A glycine flanked by phenylalanines marked the largely helical site on the target, a Maf-like protein. The binder was a 69-residue minibinder.

Target sequence: MKITICGSLLFFQEMVDAKSKLEKFSHTVSLPEQIEGTDYSNKSIEQGVRNIQKHNAIIKHYKRIINSDAILVWNKTKKGIENYVGGNTFLEMGFAFVNNKSIYLLNPIPKGLNYEEEMRGMAPIVLNGKLDRIRD

Starting binder: SEADKVLKAIDLIISFAEERNKEDLVEAAKTLKKVPKTPPLTEALRKFIEFLMKRSGMFTREQIAALLS

In silico complex, binder last:
Amino acid sequence: MKITICGSLLFFQEMVDAKSKLEKFSHTVSLPEQIEGTDYSNKSIEQGVRNIQKHNAIIKHYKRIINSDAILVWNKTKKGIENYVGGNTFLEMGFAFVNNKSIYLLNPIPKGLNYEEEMRGMAPIVLNGKLDRIRD
Amino acid sequence: SEADKVLKAIDLIISFAEERNKEDLVEAAKTLKKVPKTPPLTEALRKFIEFLMKRSGMFTREQIAALLS
Repeated sequence: MKITICGSLLFFQEMVDAKSKLEKFSHTVSLPEQIEGTDYSNKSIEQGVRNIQKHNAIIKHYKRIINSDAILVWNKTKKGIENYVGGNTFLEMGFAFVNNKSIYLLNPIPKGLNYEEEMRGMAPIVLNGKLDRIRD
Repeated sequence: SEADKVLKAIDLIISFAEERNKEDLVEAAKTLKKVPKTPPLTEALRKFIEFLMKRSGMFTREQIAALLS
């Protein structure tokens, strides 16, 4: 099936590795965009890149989501929250849900975020790290 | 317009989330306001807003219908 991976670019290399594994299971995988050549260690540049990515990412990812069969949310620990799902990723889950796309979570639904109940209502499929659980 | 109904409903979601100190939901809803209101996206937004309003438990079925019908 066609799968769009969603999540923080902090985990981009892990998403690249996951794409390779999923392709071995005959999936087609789209990754989030990154801005190459940017030094993310510079706080001033990082904030500027984050603002641009935040504004554009939802629009670009919406097109990938509607052209996919499923999304895979790469929810890992960030900001002190296990299985963290950021606001942009939450909105991408919502867009997948209302377009009848399957929602896979790498890890369980995070606790400690105010939209936990909304995420449960989207009925995502929790993989617990096992990518071979994504099926047609 | 349908875009106006969508924006009004998002504002209500923000207000209800603020009253309940749901900061993550407030910020997500504010970001949702910035999504372009083109015909394909407006329909997706309407469906997502309807889901959010139903799931929140803060709106009756009748209130949701009145806002989005």

All structures and effects on binding came from a prediction model, and none from a laboratory test. At the start, the binder's third helix lay over the target's Phe90, Gly94, Phe95 and Phe97, while its second helix reached the target loop bearing Asn114 and Tyr115. Each mutant was made from, and compared with, the template, meaning the best design so far.

## Mutant 1

Asp24Val (helix 2) with Phe48Tyr (helix 3) was more likely to bind, by the model, and became the template. Tyr48 kept its neighbors around the target's Gly94 and added a hydrogen bond to the target's Phe90 backbone. Val24 gave up the aspartate's bonds to target Asn114, and the binder shifted, bringing helix 1 against target Asn51 and His55. Neither change was isolated here.

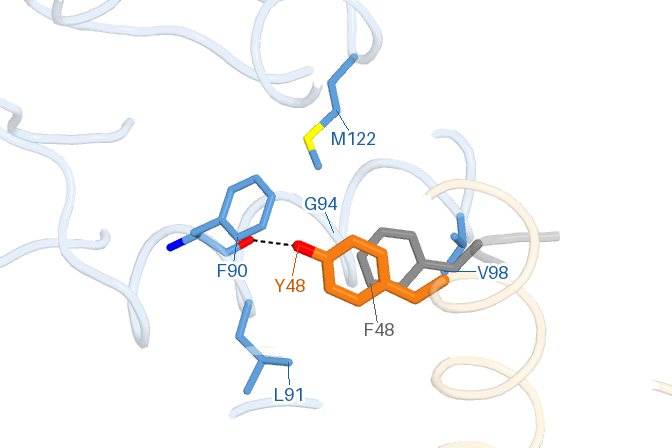
Phe48Tyr near Phe90, Leu91, Gly94 and Met122, with the old side chain gray, the new one orange and target residues blue. Here and below, any dashes link polar atoms that lie close in one sampled model; only those that persist from model to model count as bonds in the text.

## Mutant 2

Glu19Lys (helix 1) with the loop changes Arg20Leu and Pro40Ala was far less likely to bind, by the model. Leucine could not keep Arg20's salt bridge to target Glu118, and the hydrogen bond to the target's Asn114 backbone also vanished. These losses were a plausible cause, since positions 19 and 40 only grazed the target.

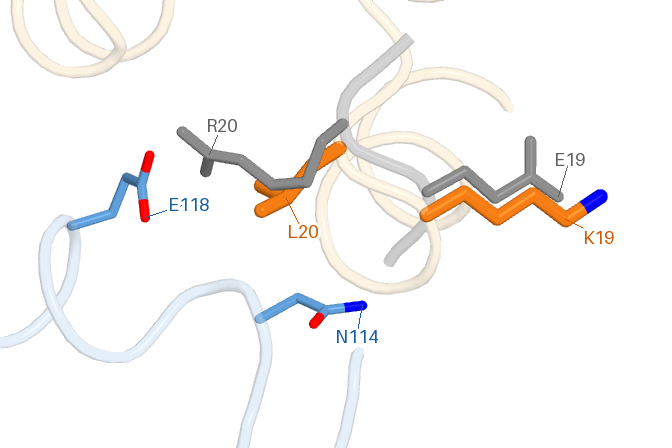
Arg20Leu and Glu19Lys beside target Asn114 and Glu118.

## Mutant 3

Val6Glu (helix 1) with Leu45Phe and Tyr48Val (helix 3) left the predicted likelihood of binding about the same. Glu6 left the target's His55, and the short Val48 no longer reached target Phe90 or Met122. The larger Phe45 added target Tyr62 and Leu91, perhaps compensating.

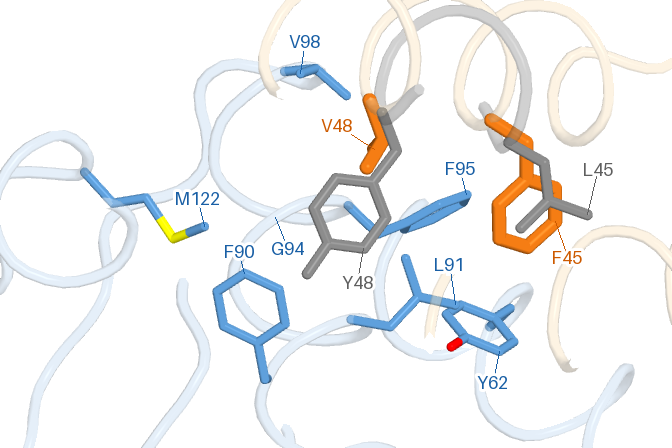
Tyr48Val and Leu45Phe among target Tyr62, Phe90, Leu91, Gly94 and Phe95.

## Mutant 4

Glu19Asp (helix 1) with Ala44Val and Tyr48Leu (helix 3) was about as likely to bind as the template, by the model. Leu48 retained only the target's Gly94, but Val44 extended to target Phe95 and Val98, so nonpolar contact gained nearby may again have offset the missing ring. Asp19 lost only a marginal contact.

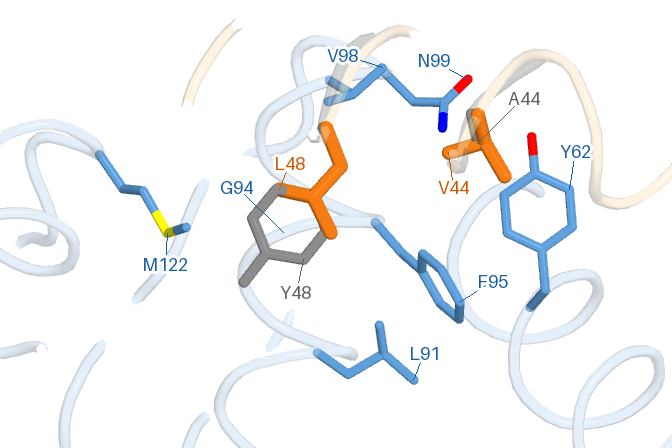
Tyr48Leu and Ala44Val near target Tyr62, Gly94, Phe95 and Val98.

## Mutant 5

Ala17Leu and Glu18Thr, both in helix 1, made binding less likely in the model. Both positions kept their target partners, Phe90 and Tyr115 for the first and Asn114 for the second. However, the binder's Ile10, Ile14 and Leu52 lost contact with target Leu91, Gly87 and Phe90, respectively. The bulkier leucine may have propped the surfaces apart.

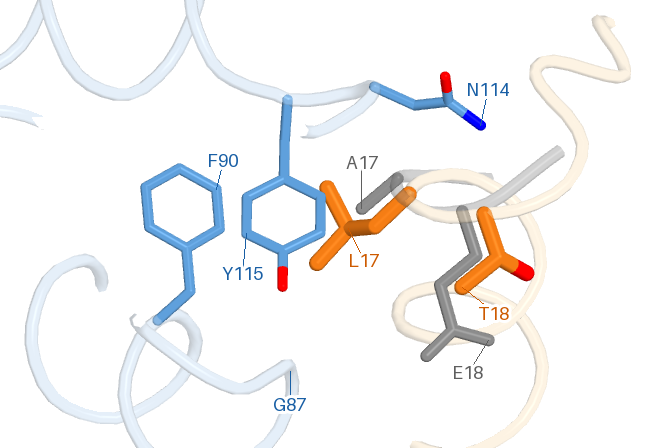
Ala17Leu and Glu18Thr beside target Phe90, Asn114 and Tyr115.

## Mutant 6

Phe51Leu alone, in helix 3, was less likely to bind, by the model. The phenyl ring had spanned the target's Phe97, Glu118, Gly121 and Met122, whereas leucine reached only Phe97. The binder's neighboring Leu52 also lost contacts. This patch seemed to need the breadth of a ring, beyond simple hydrophobicity.

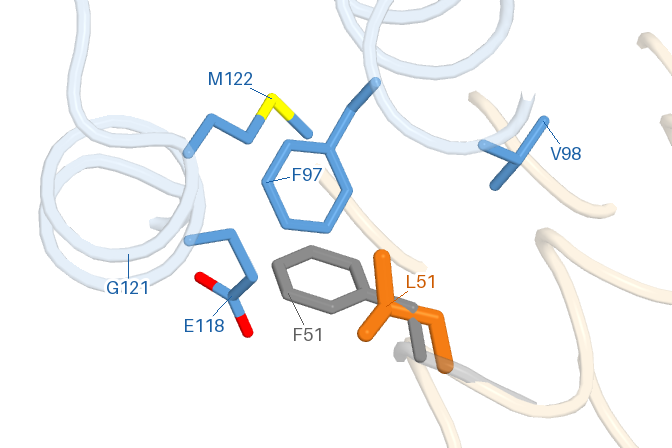
Phe51Leu against target Phe97, Glu118, Gly121 and Met122.

## Mutant 7

The model judged Ala3Ser (helix 1), Pro39Asn (loop) and Glu50Tyr (helix 3) together more likely to bind, and all were carried forward. Ser3 and Asn39 each formed a new hydrogen bond to the target's His55, whose ring can donate or accept one, and Ser3 also met target Ile52. Position 50 had no lasting contact before or after. The new bonds offered an explanation, though no change could be credited separately.

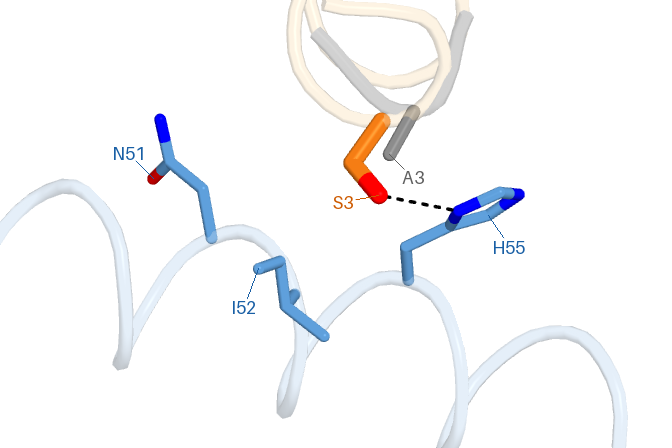
Ala3Ser beside target Asn51, Ile52 and His55.

## Mutant 8

With Ser3Thr (helix 1) plus Ala44Ser and Phe51Leu (helix 3), the binder was predicted to be far less likely to bind. Thr3 lost the target's Ile52 and His55, and Leu51 again reached only target Phe97. Ser44 traded nonpolar contact with target Phe95 for hydrogen bonds to target Tyr62 and Asn99, which did not rescue the combination.

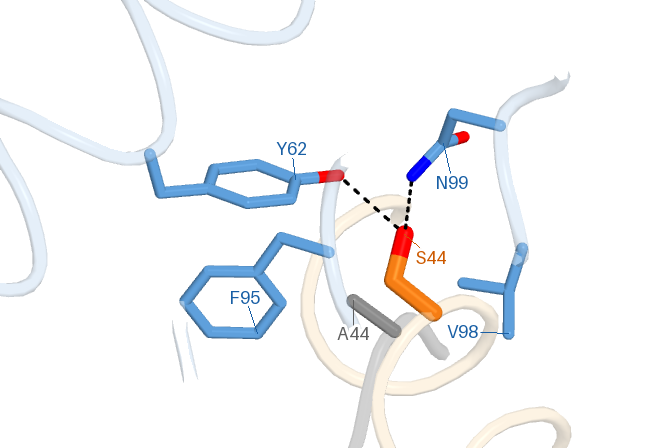
Ala44Ser among target Tyr62, Phe95, Val98 and Asn99.

## Mutant 9

Asp4Thr (helix 1) with Phe51Met and Leu52Phe (helix 3) was also far less likely to bind, by the model. Thr4 lost the aspartate's hydrogen bond to target Asn51, although Phe52 gained target Phe90. Like leucine before it, Met51 touched only target Phe97, consistent with a need for a ring there.

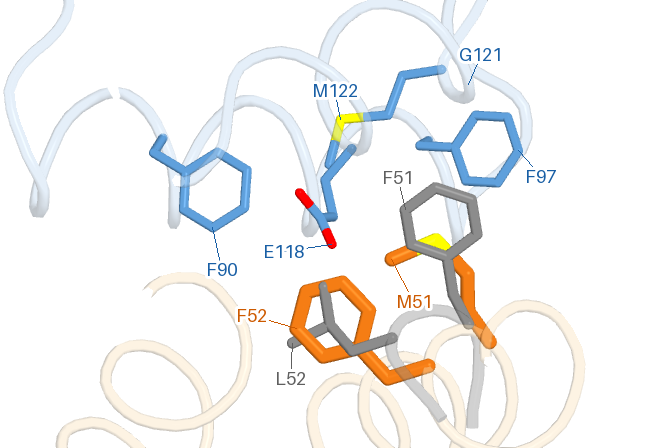
Phe51Met and Leu52Phe near target Phe90, Phe97, Glu118 and Met122.

## Mutant 10

Ser3Val and Leu7Thr (helix 1) with Leu52Tyr (helix 3) made predicted binding much less likely. Val3 had no hydroxyl to bond with the target's His55, and the shorter Thr7 lost target Lys54. Tyr52 gained target Phe90 while the binder's Tyr48 lost it, suggesting that the rings competed for space.

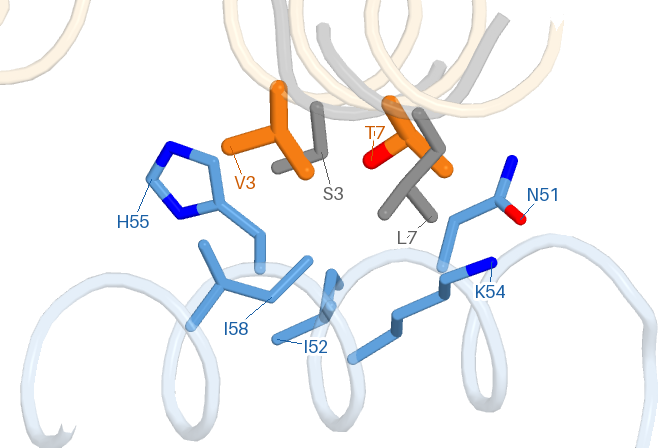
Leu7Thr and Ser3Val near target Asn51, Ile52, Lys54 and His55.

## Mutant 11

Arg55Ile, in helix 3, left the binder about as likely to bind, by the model. The salt bridge to target Glu117 disappeared, while contact with target Glu118 remained. That charge pair apparently contributed little, as is common where water can reach both partners.

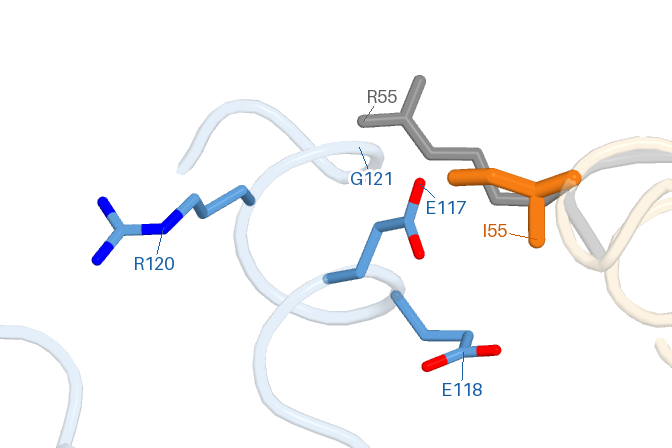
Arg55Ile beside target Glu117 and Glu118.

## Mutant 12

Tyr48Phe restored the original helix 3 residue and was more likely to bind, by the model, so it became the template. The hydrogen bond to the target's Phe90 backbone went, but the ring still met target Phe90, Leu91, Gly94 and Met122. The binder's Leu7 and Ile14 gained target His55 and Asn88, respectively. Burying a hydroxyl in this nonpolar hollow may have cost more than its bond repaid. In hindsight, Asp24Val probably drove the gain in mutant 1.

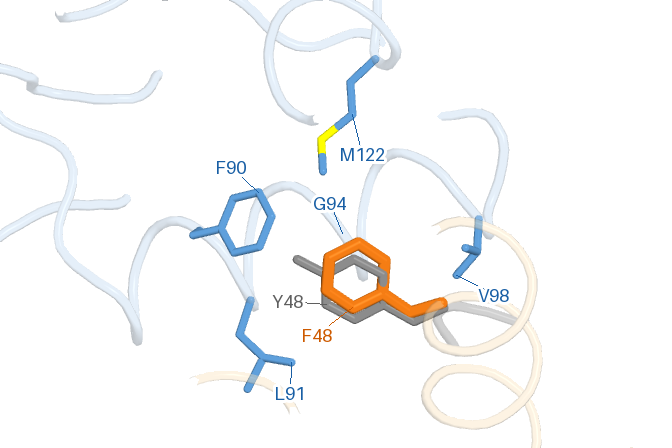
Tyr48Phe among target Phe90, Leu91, Gly94 and Met122.

## Mutant 13

Ser3Asn (helix 1) with Pro40Val (loop) proved far less likely to bind in the model. Asn3 lost the target's Ile52 and His55, and position 40 moved from target Ile59 to Tyr62. The whole binder shifted, releasing helix 1 contacts around target Asn51, and new contacts with target Asn114 and Tyr115 apparently did not compensate.

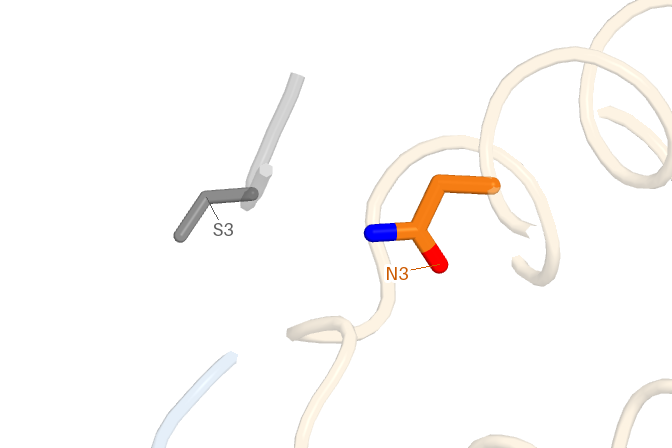
Ser3Asn, with the old binder laid onto the new pose and no target residue near enough to draw.

## Mutant 14

Glu18Arg (helix 1) with Leu41Asn (helix 3) was much less likely to bind, by the model. Arg18 kept the backbone bond to target Asn114 but lost target Tyr115. Leu41 had nestled among the target's Ile58, Ile59 and Tyr62, and asparagine, a poor chemical match for them, retained only Ile59. The binder's Asp4 and Asn39 also lost their hydrogen bonds to the target.

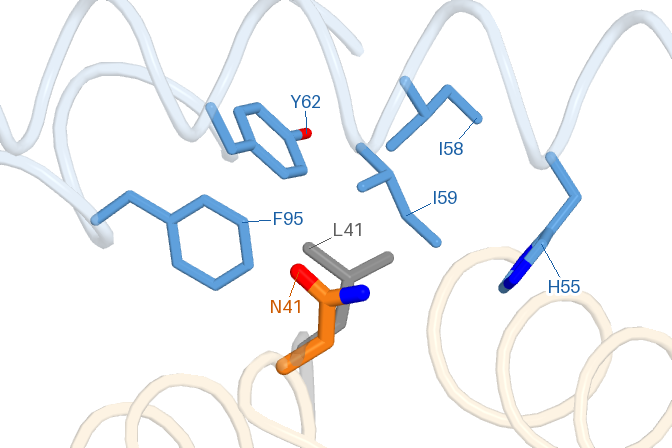
Leu41Asn near target Ile58, Ile59 and Tyr62.

## Mutant 15

Ser3Glu (helix 1) with Leu52Met (helix 3) was predicted to be neither clearly more nor less likely to bind. Glu3 stayed against the target's Ile52 and His55 without the hydrogen bond, and Met52 kept target Phe90 but not Glu118. The serine's bond therefore seemed dispensable.

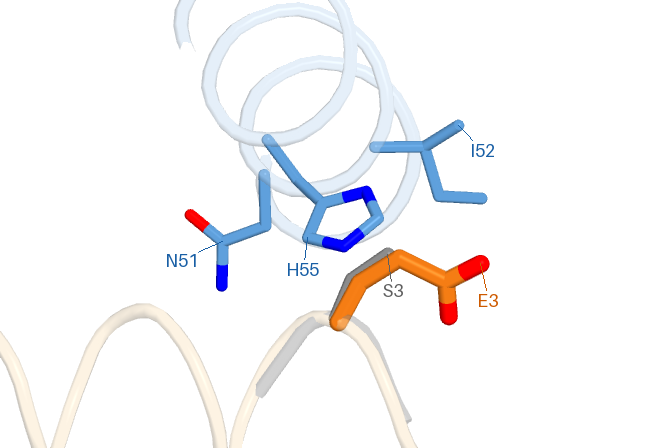
Ser3Glu beside target Asn51, Ile52 and His55.

## Mutant 16

Leu41Tyr, in helix 3, lowered the modelled likelihood of binding. Tyrosine kept the target's Ile59 and Tyr62 but, like asparagine, missed Ile58. The binder's Ser3 and Asn39 both lost their bonds to target His55. Leucine's branched, nonpolar shape probably fitted here in a way that also kept its neighbors seated.

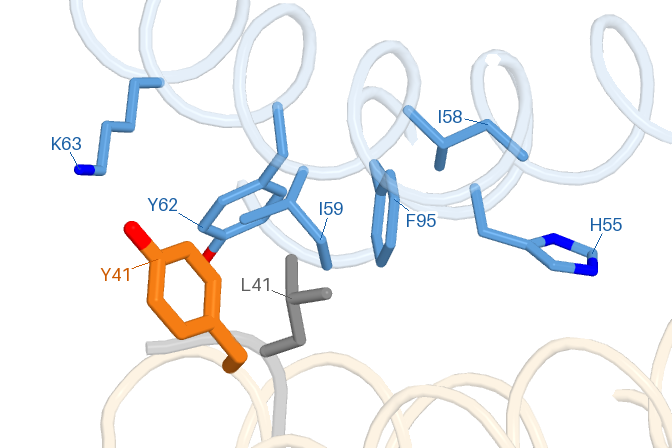
Leu41Tyr among target His55, Ile58, Ile59 and Tyr62.

## Mutant 17

Glu2Tyr and Ser3Thr (helix 1) with Phe48Ser (helix 3) gave a binder less likely to bind, by the model. Tyr2 lost a faint contact with target His55, and Thr3 stayed against that histidine without a hydrogen bond. The small, polar Ser48 merely brushed target Gly94 and Val98, and the emptied hollow was the likeliest cause.

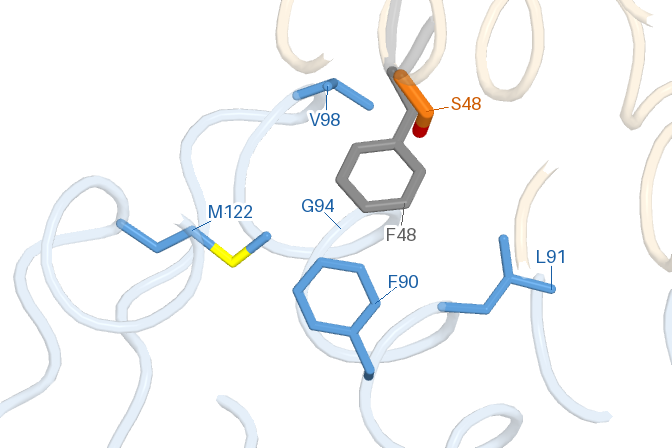
Phe48Ser near target Phe90, Leu91, Gly94 and Val98.

## Mutant 18

Phe51Tyr with Arg55Gln, both in helix 3, was about equally likely to bind, by the model. Tyr51 preserved the ring's contacts and added hydrogen bonds to the target backbone at Glu118 and Met122. Gln55 gave up target Glu117, as isoleucine had. Both observations fitted the earlier results at these positions.

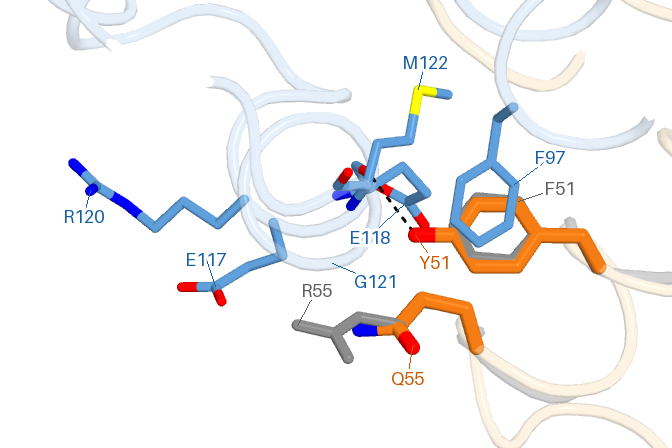
Phe51Tyr and Arg55Gln near target Phe97, Glu117, Glu118 and Met122.

## What the predictions favored

The best design was mutant 12, which carried Ala3Ser, Asp24Val, Pro39Asn and Glu50Tyr relative to the start. By the model, it was far more likely to bind than the starting binder, and its interface was predicted with confidence.

Final binder: SESDKVLKAIDLIISFAEERNKEVLVEAAKTLKKVPKTNPLTEALRKFIYFLMKRSGMFTREQIAALLS

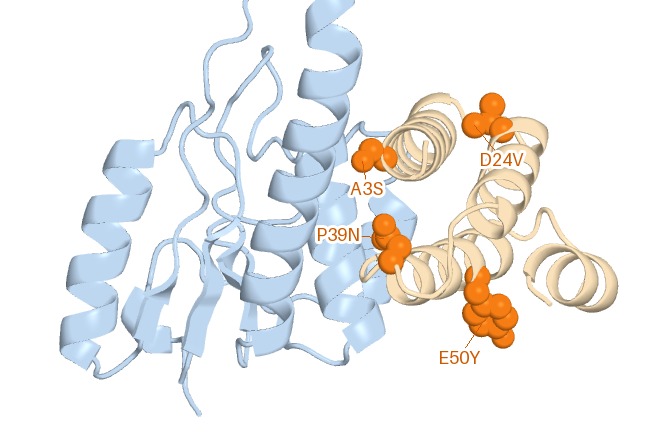
The final complex, with the target pale blue, the binder pale orange and side chains that differ from the start as orange spheres.

The predictions favored a nonpolar core on binder helix 3: phenylalanine at 48 over the target's Gly94, an aromatic ring at 51 across target Phe97, Gly121 and Met122, and leucine at 41 against target Ile58, Ile59 and Tyr62. Smaller nonpolar residues at 48 were tolerated in mutants that also enlarged position 44 or 45.

Evidence for the rim came from combined changes and was less certain. It favored Ser3 and Asn39 at the target's His55, Asp4 at target Asn51, a small residue at 17, Arg20 opposite target Glu118, and valine over aspartate at 24. Binder position 55 needed no charge.

The choices to avoid, by the model, were a hydroxyl at 48, leucine or methionine at 51, and asparagine or tyrosine at 41. Added hydrogen bonds did not reliably help, and well-fitted nonpolar side chains appeared to matter more.